# A nanobody against an arginine-rich face of a DUF385 protein

A lone tryptophan lay among five arginines on a largely helical face of the target, a DUF385 domain-containing protein from unclassified Chloroflexota. The binder was a nanobody of 123 residues.

Target sequence: MSRPWSRFFRAWYRGLRLIEPLIRAWYRAFGIGNVIEVLVPGRRSGRERAVLLGLLRVDGRRYLGHPNAACAWTRNLDAAGTLELRARGRPPERLAAARLPAGAEREAVIRATWRQHPFPGDLLYRLARGHVRAGGVFYRLETSPAAGDAPGAAALTAGAPGP

Starting nanobody: QVQLQESGGGLVQPGGSLRLSCAASGDFDSIDDVGWYRQAPGHQRELVAVKTEDGKLYYTESVKGRFTISRDNARKMVYLQMNSLKPEDTAVYYCNAEGLVLERGLLRPVDYWGQGTQVTVSS

The predicted pose of the binder on its target:
Amino acid sequence: MSRPWSRFFRAWYRGLRLIEPLIRAWYRAFGIGNVIEVLVPGRRSGRERAVLLGLLRVDGRRYLGHPNAACAWTRNLDAAGTLELRARGRPPERLAAARLPAGAEREAVIRATWRQHPFPGDLLYRLARGHVRAGGVFYRLETSPAAGDAPGAAALTAGAPGP
Amino acid sequence: QVQLQESGGGLVQPGGSLRLSCAASGDFDSIDDVGWYRQAPGHQRELVAVKTEDGKLYYTESVKGRFTISRDNARKMVYLQMNSLKPEDTAVYYCNAEGLVLERGLLRPVDYWGQGTQVTVSS
Repeated sequence: MSRPWSRFFRAWYRGLRLIEPLIRAWYRAFGIGNVIEVLVPGRRSGRERAVLLGLLRVDGRRYLGHPNAACAWTRNLDAAGTLELRARGRPPERLAAARLPAGAEREAVIRATWRQHPFPGDLLYRLARGHVRAGGVFYRLETSPAAGDAPGAAALTAGAPGP
Repeated sequence: QVQLQESGGGLVQPGGSLRLSCAASGDFDSIDDVGWYRQAPGHQRELVAVKTEDGKLYYTESVKGRFTISRDNARKMVYLQMNSLKPEDTAVYYCNAEGLVLERGLLRPVDYWGQGTQVTVSS
């Protein structure tokens, strides 16, 4: 039911992708709010795809999200089941990612987008909250018991970077 | 602008009930979502219940079936009915409301919080 919001977010992320080298240069030098680099293996190629995403923190847990039902990195993550976080100045972390079902945990993460994403992301998520509640996708990040045994790495496929 | 004030907290035995009230002053009709959060000592503040603008309800799993959030727009009140209370429900409970404000010419999300009310369930 939120076709205009779905189209808007696709255009928004396409626009951000056009200026991504500038955004990435700024991120490396100074950081950008809650933004972190995430590597997800591509579904077809198996090659790691780097994307800048806002990291959400709720109740001591970490989350990632996207306002539409799917995009390239969410499809890749669904296939891989794991990702690598690269925080500025910290060693990489391999984590499992689990989709959040409807419920209070997902709602708390949606509400966190209004406070934790840098402008204008916070406002966009807030204005589109009906669309995000209806179809947005969110993942809880969990420490993997055996980082070297990540099961999804062998089943990787090609995917586009970005939303 | 909206100001929130909680009441109804106190000491209760396990299995007991309390009704928390949150009185709002200001433009209550401009509030989109209302909710309750709680914070136990040594823990981060957690979402307990939300009633969205379109009437959907969300409860954290530990309180489902025991707690009920409601909103009375005529009286500018938000309530949390807490039944079958357990010692792990002991916390400071905060009323929350969501809105938008103009800040330096930009429209920004904002949340409003009360000062909190203590609920203690004796073991």

Every structure here was modelled, and every change in binding was predicted rather than measured. Numbering runs sequentially along each chain, without an antibody scheme. The tryptophan was the target's W114, and the arginines were R111, R115, R126, R129 and R133. All replacements were in the binder, and each trial began from the best design so far.

## T52V

T52, in CDR2, packed against the target's R133. With T52V, predicted binding improved over the starting design. Valine kept that contact, and its extra methyl may have suited arginine's hydrocarbon stem better than a hydroxyl did. Elsewhere, the binder's L107 gained packing against the target's L123. V52 was carried forward.

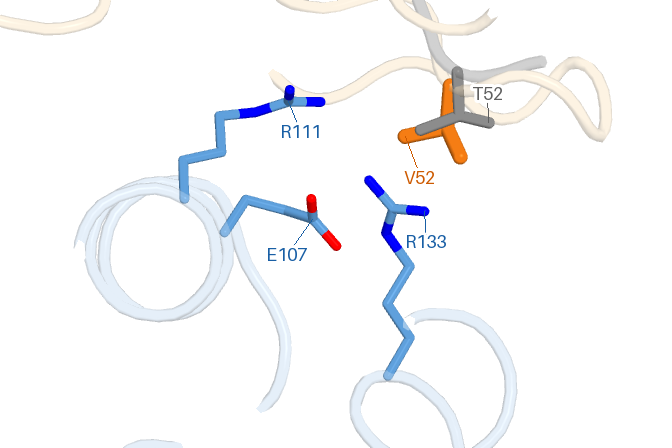
T52V near the target's E107, R111 and R133, with the old side chain gray, the new one orange and target residues blue. Only one of the repeated predictions is pictured each time, with dashes for its possible hydrogen bonds; the text goes by what most predictions agree on, which may be fewer bonds.

## L107I

L107, in CDR3, rested on the target's L123. L107I made the nanobody a poorer predicted binder than the best design so far. Isoleucine only grazed L123, perhaps because it branches closer to the backbone. Leucine stayed.

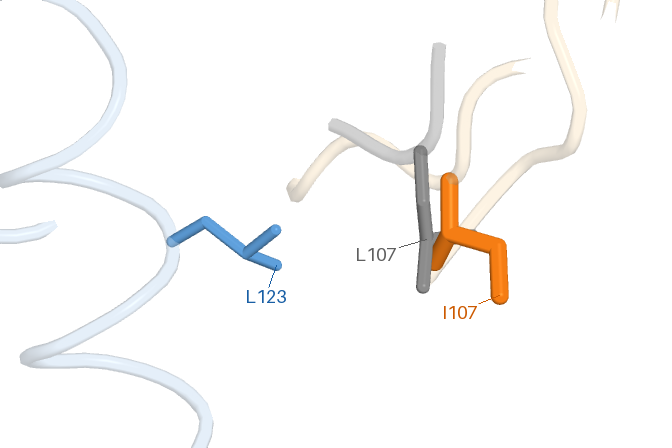
L107I beside the target's L123.

## D33L, Y59I and N96Y

D33, in CDR1, formed salt bridges with the target's R111 and R133, while Y59 and N96 brushed its A104 and R115, respectively. The computed verdict on D33L, Y59I and N96Y together was a greatly impaired binder, and all were discarded. No reliable pose emerged. Losing the salt bridges was a plausible cause, though not an isolated one.

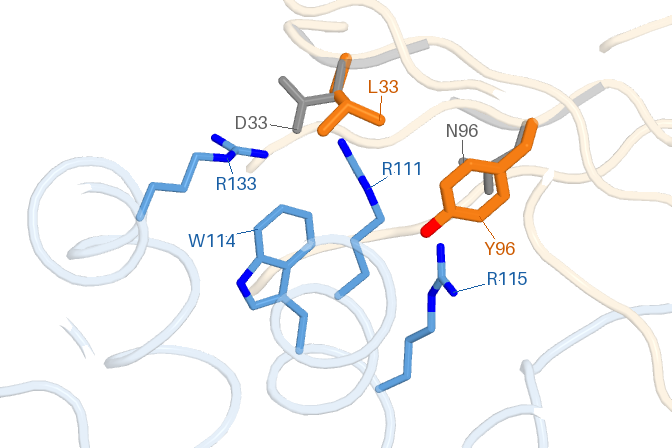
D33L and N96Y, overlaid on the earlier pose, with the target's R111, W114, R115 and R133.

## Y58T, G99W and P109N

Y58, in CDR2, covered the target's G103, A104 and E107. In CDR3, G99 skimmed the target's R126, and P109 packed against its D122, L123 and R126. In silico, affinity fell steeply with Y58T, G99W and P109N, and none was kept. Threonine lost E107, and tryptophan added no real contact. Asparagine reached W114 and hydrogen-bonded to R126 but left D122 and L123. Lost packing at either 58 or 109 could have contributed.

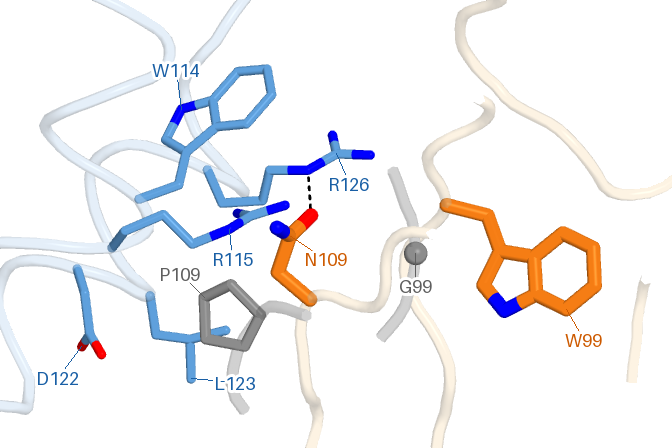
P109N and G99W with the target's W114, D122, L123 and R126.

## R108L

R108, in CDR3, lay at the fringe of the target's F119. With R108L, predicted binding deteriorated, so arginine remained. Leucine found no lasting partner. Contacts elsewhere were both gained and lost, and did not clearly explain the decline.

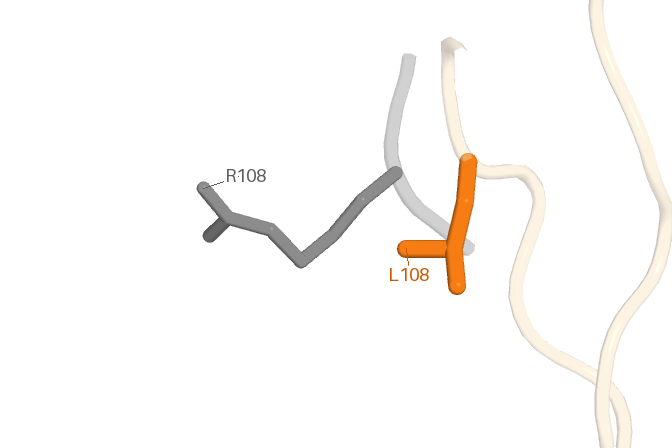
R108L, with no target residue near enough to be drawn.

## D32L, D33P and V52T

D32 formed salt bridges with the target's R126 and R129, D33 did so with its R111 and R133, and V52 leaned on R133. D32L, D33P and V52T made a far poorer predicted binder and were dropped. The model could not place the variant with confidence. Removing two carboxylates from an arginine-rich interface probably hurt, but the trial also introduced a proline and undid T52V.

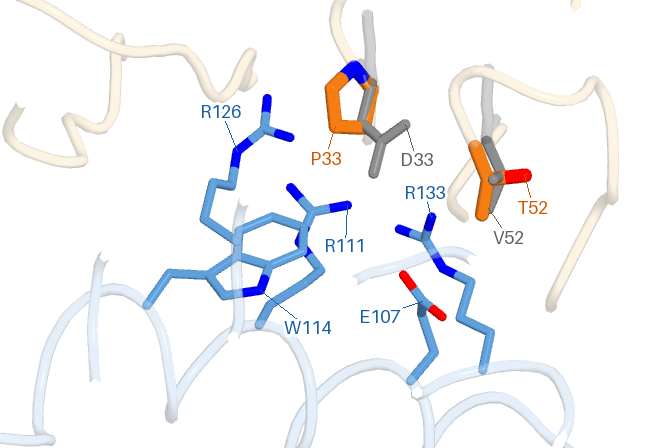
D33P and V52T with the target's R111, W114, R126 and R133.

## Y58V and N96D

Y58 spanned the target's G103, A104 and E107, and N96 made slight contact with its R115. The Y58V and N96D variant was predicted to be severely impaired and was set aside. Aspartate formed a salt bridge with the target's R111, but valine lost G103, and the binder's Y37 lost a hydrogen bond to R115. Adding a complementary charge was not enough, possibly because the tyrosine's broad ring mattered more.

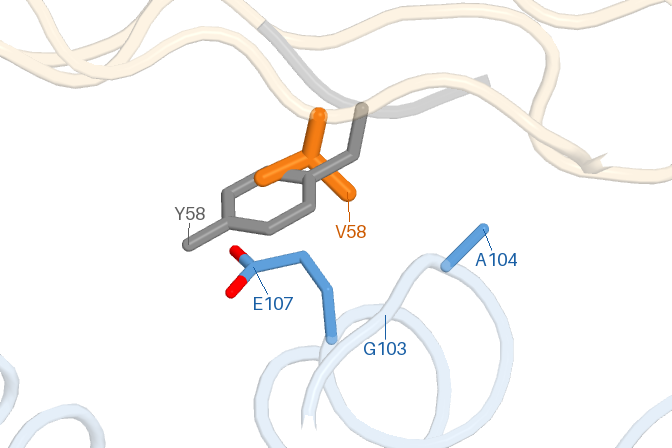
Y58V with the target's G103, A104 and E107.

## L100I and D111S

In CDR3, L100 packed against the target's R126, and D111 both packed against and formed a salt bridge with its R115. With L100I and D111S, computed affinity rose above that of the best design so far. Isoleucine stayed on R126, serine hydrogen-bonded to R115, and the binder's E98 gained a backbone hydrogen bond with R126. The loop may have settled more favorably, though neither replacement could be credited alone. Both were retained.

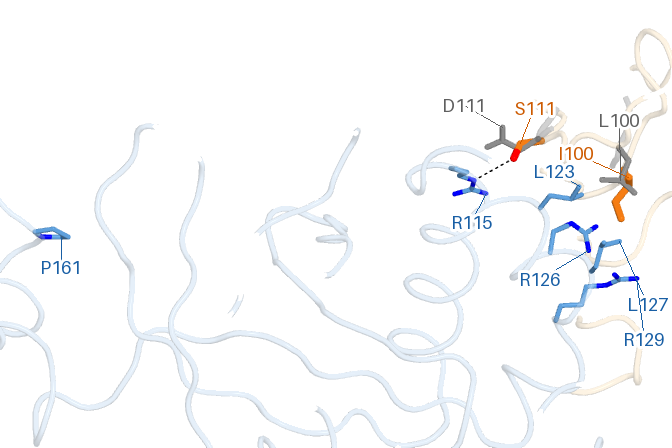
L100I and D111S with the target's R115, L123, R126 and R129.

## L107P

L107 still lay against the target's L123. With L107P, predicted binding weakened, and the replacement was not adopted. Proline preserved the packing, and the binder's D33 was no longer close to the like-charged E107 of the target, so the contacts did not account for the result.

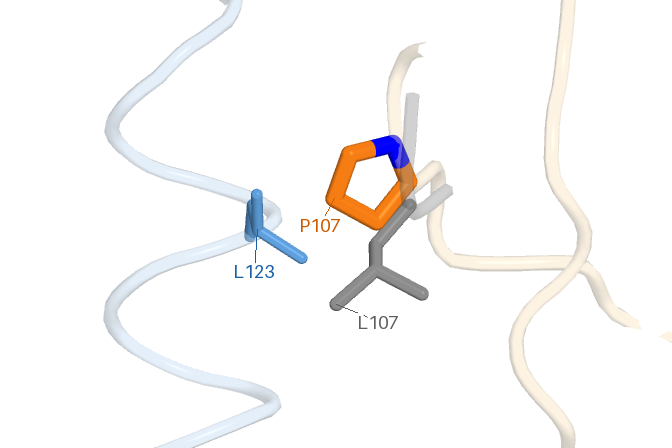
L107P beside the target's L123.

## P109I

P109 sat against the target's D122, L123 and R126. P109I yielded a poorer predicted binder, so proline stayed. Isoleucine kept all three partners and added W114, while packing by the binder's D32, L47 and V50 was partly lost and new polar contacts appeared. Proline's ring may have held CDR3 in a shape that extra contact could not replace.

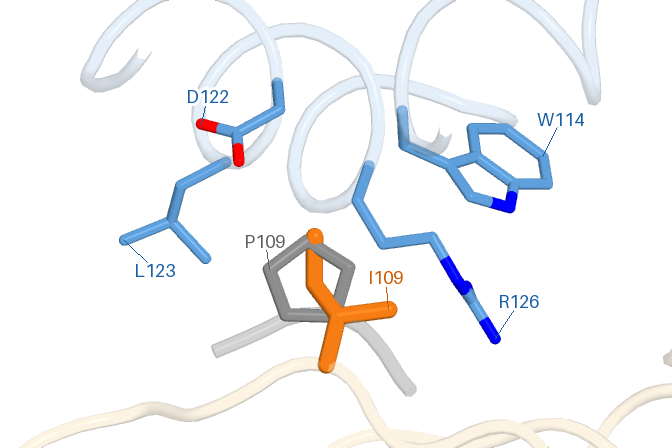
P109I with the target's W114, D122, L123 and R126.

## G99D, V101A and L107P

G99 grazed the target's R126, V101 had no stable partner, and L107 packed against its L123. The computed verdict on G99D, V101A and L107P was an improved binder, and all three were carried forward.

The pose shifted. Neither D99 nor A101 held a steady contact, but P107 made a backbone hydrogen bond with R126. The binder's Y37, Y58 and Y59 gained contacts with the target's R111, A102 and A104, respectively, while the binder's D32 lost both salt bridges. Since L107P alone had fared worse, the gain probably depended on one or both companions, perhaps through a reshaped loop.

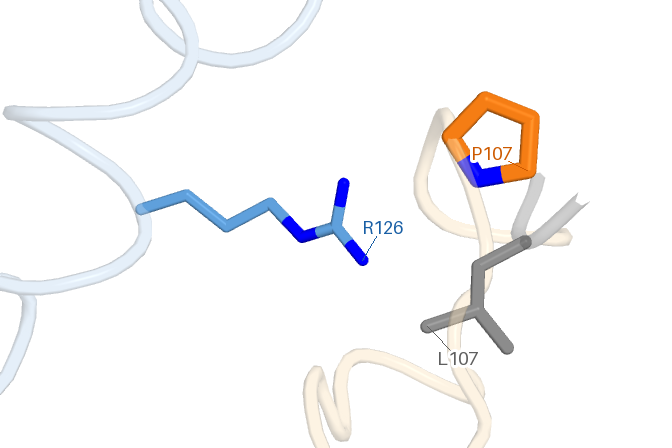
L107P beside the target's R126, with the old binder overlaid on the new pose.

## Y58S and V110Q

Y58 now covered the target's A102, G103 and E107, and V110 lightly touched its R115. In silico, affinity dropped sharply with Y58S and V110Q, and both were rejected. No dependable pose was found. Serine was probably too small to stand in for the ring, though glutamine may have shared the blame.

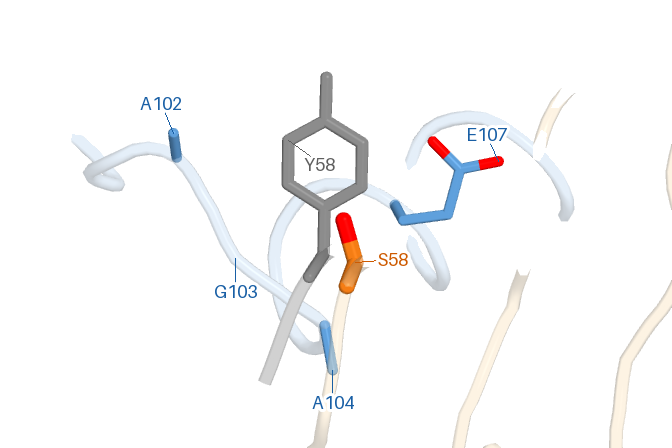
Y58S with the target's A102, G103, A104 and E107.

## L102K, R104G and P109L

In CDR3, L102 nestled against the target's L123, R126 and L127, and P109 against its W114, R115 and R126. The binder's R104 had no steady contact. With L102K, R104G and P109L, predicted binding deteriorated greatly, and none was kept. The pose was uncertain. Lysine would have brought positive charge to two leucines and an arginine, and the other replacements may have loosened the loop.

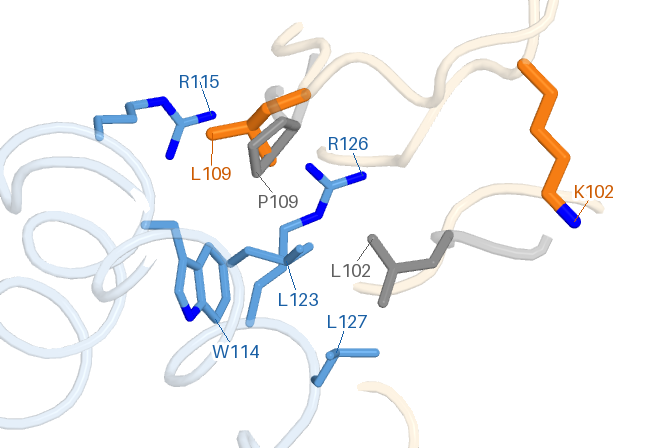
P109L and L102K, overlaid on the earlier pose, with the target's W114, R115, L123, R126 and L127.

## D33Y

D33 retained a salt bridge with the target's R133. D33Y made a poorer predicted binder than the best design so far, and aspartate stayed. Tyrosine packed against the target's R111 and W114 and hydrogen-bonded to R133. That added surface apparently did not repay the lost charge pairing.

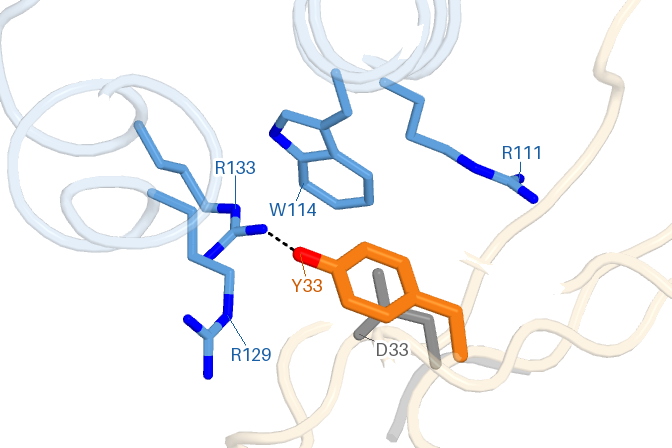
D33Y with the target's R111, W114, R129 and R133.

## D33G, Y58N and L102M

D33 paired with the target's R133, Y58 lay over its A102, G103 and E107, and L102 met its L123, R126 and L127. The D33G, Y58N and L102M variant was predicted to be heavily impaired and was discarded. It had no trustworthy pose. Three contact points had changed at once, so their costs could not be separated.

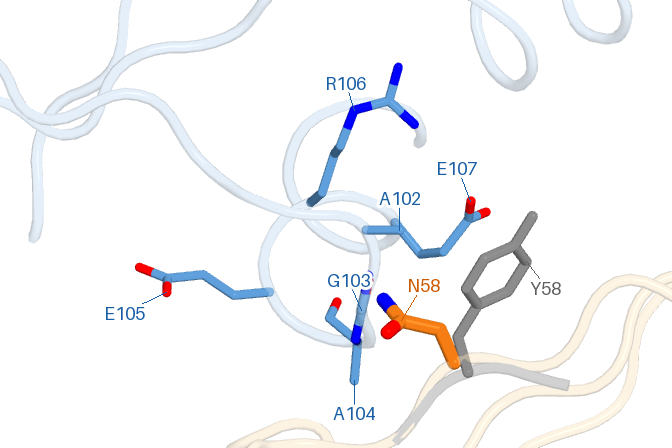
Y58N, overlaid on the earlier pose, with the target's A102, G103, A104 and E107.

## The resulting design

The best design overall came from the G99D, V101A and L107P trial and also carried T52V, L100I and D111S. It was predicted to bind far better than the starting nanobody, with a confidently modelled interface.

Final sequence: QVQLQESGGGLVQPGGSLRLSCAASGDFDSIDDVGWYRQAPGHQRELVAVKVEDGKLYYTESVKGRFTISRDNARKMVYLQMNSLKPEDTAVYYCNAEDIALERGLPRPVSYWGQGTQVTVSS

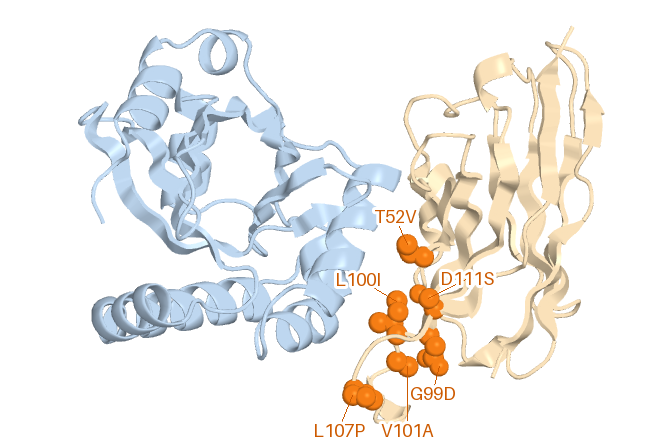
The final complex, with the target pale blue, the binder pale orange and side chains that differ from the start as orange spheres.

## What this target wanted from a binder

The predictions favored acidic side chains at selected places: the binder's D33, E53 and E98 paired with the target's R111, R115, R129 and R133. Not every salt bridge was needed, since improved designs gave up those at binder positions 32 and 111.

They also favored nonpolar packing along the arginines, with the binder's V52 on R133, I100 and P109 against W114 and R126, and L102 on L123, R126 and L127. At the other end of the site, the binder's Y58 covered the target's A102, G103 and E107, while framework residues Y37, Q44 and L47 added support.

The changes to avoid were removing the charge at binder position 33, replacing P109 or R108, and shrinking Y58, although Y58 and L102 were never replaced alone. Proline at binder position 107 was favored only alongside G99D and V101A. More contacts did not by themselves mean stronger predicted binding.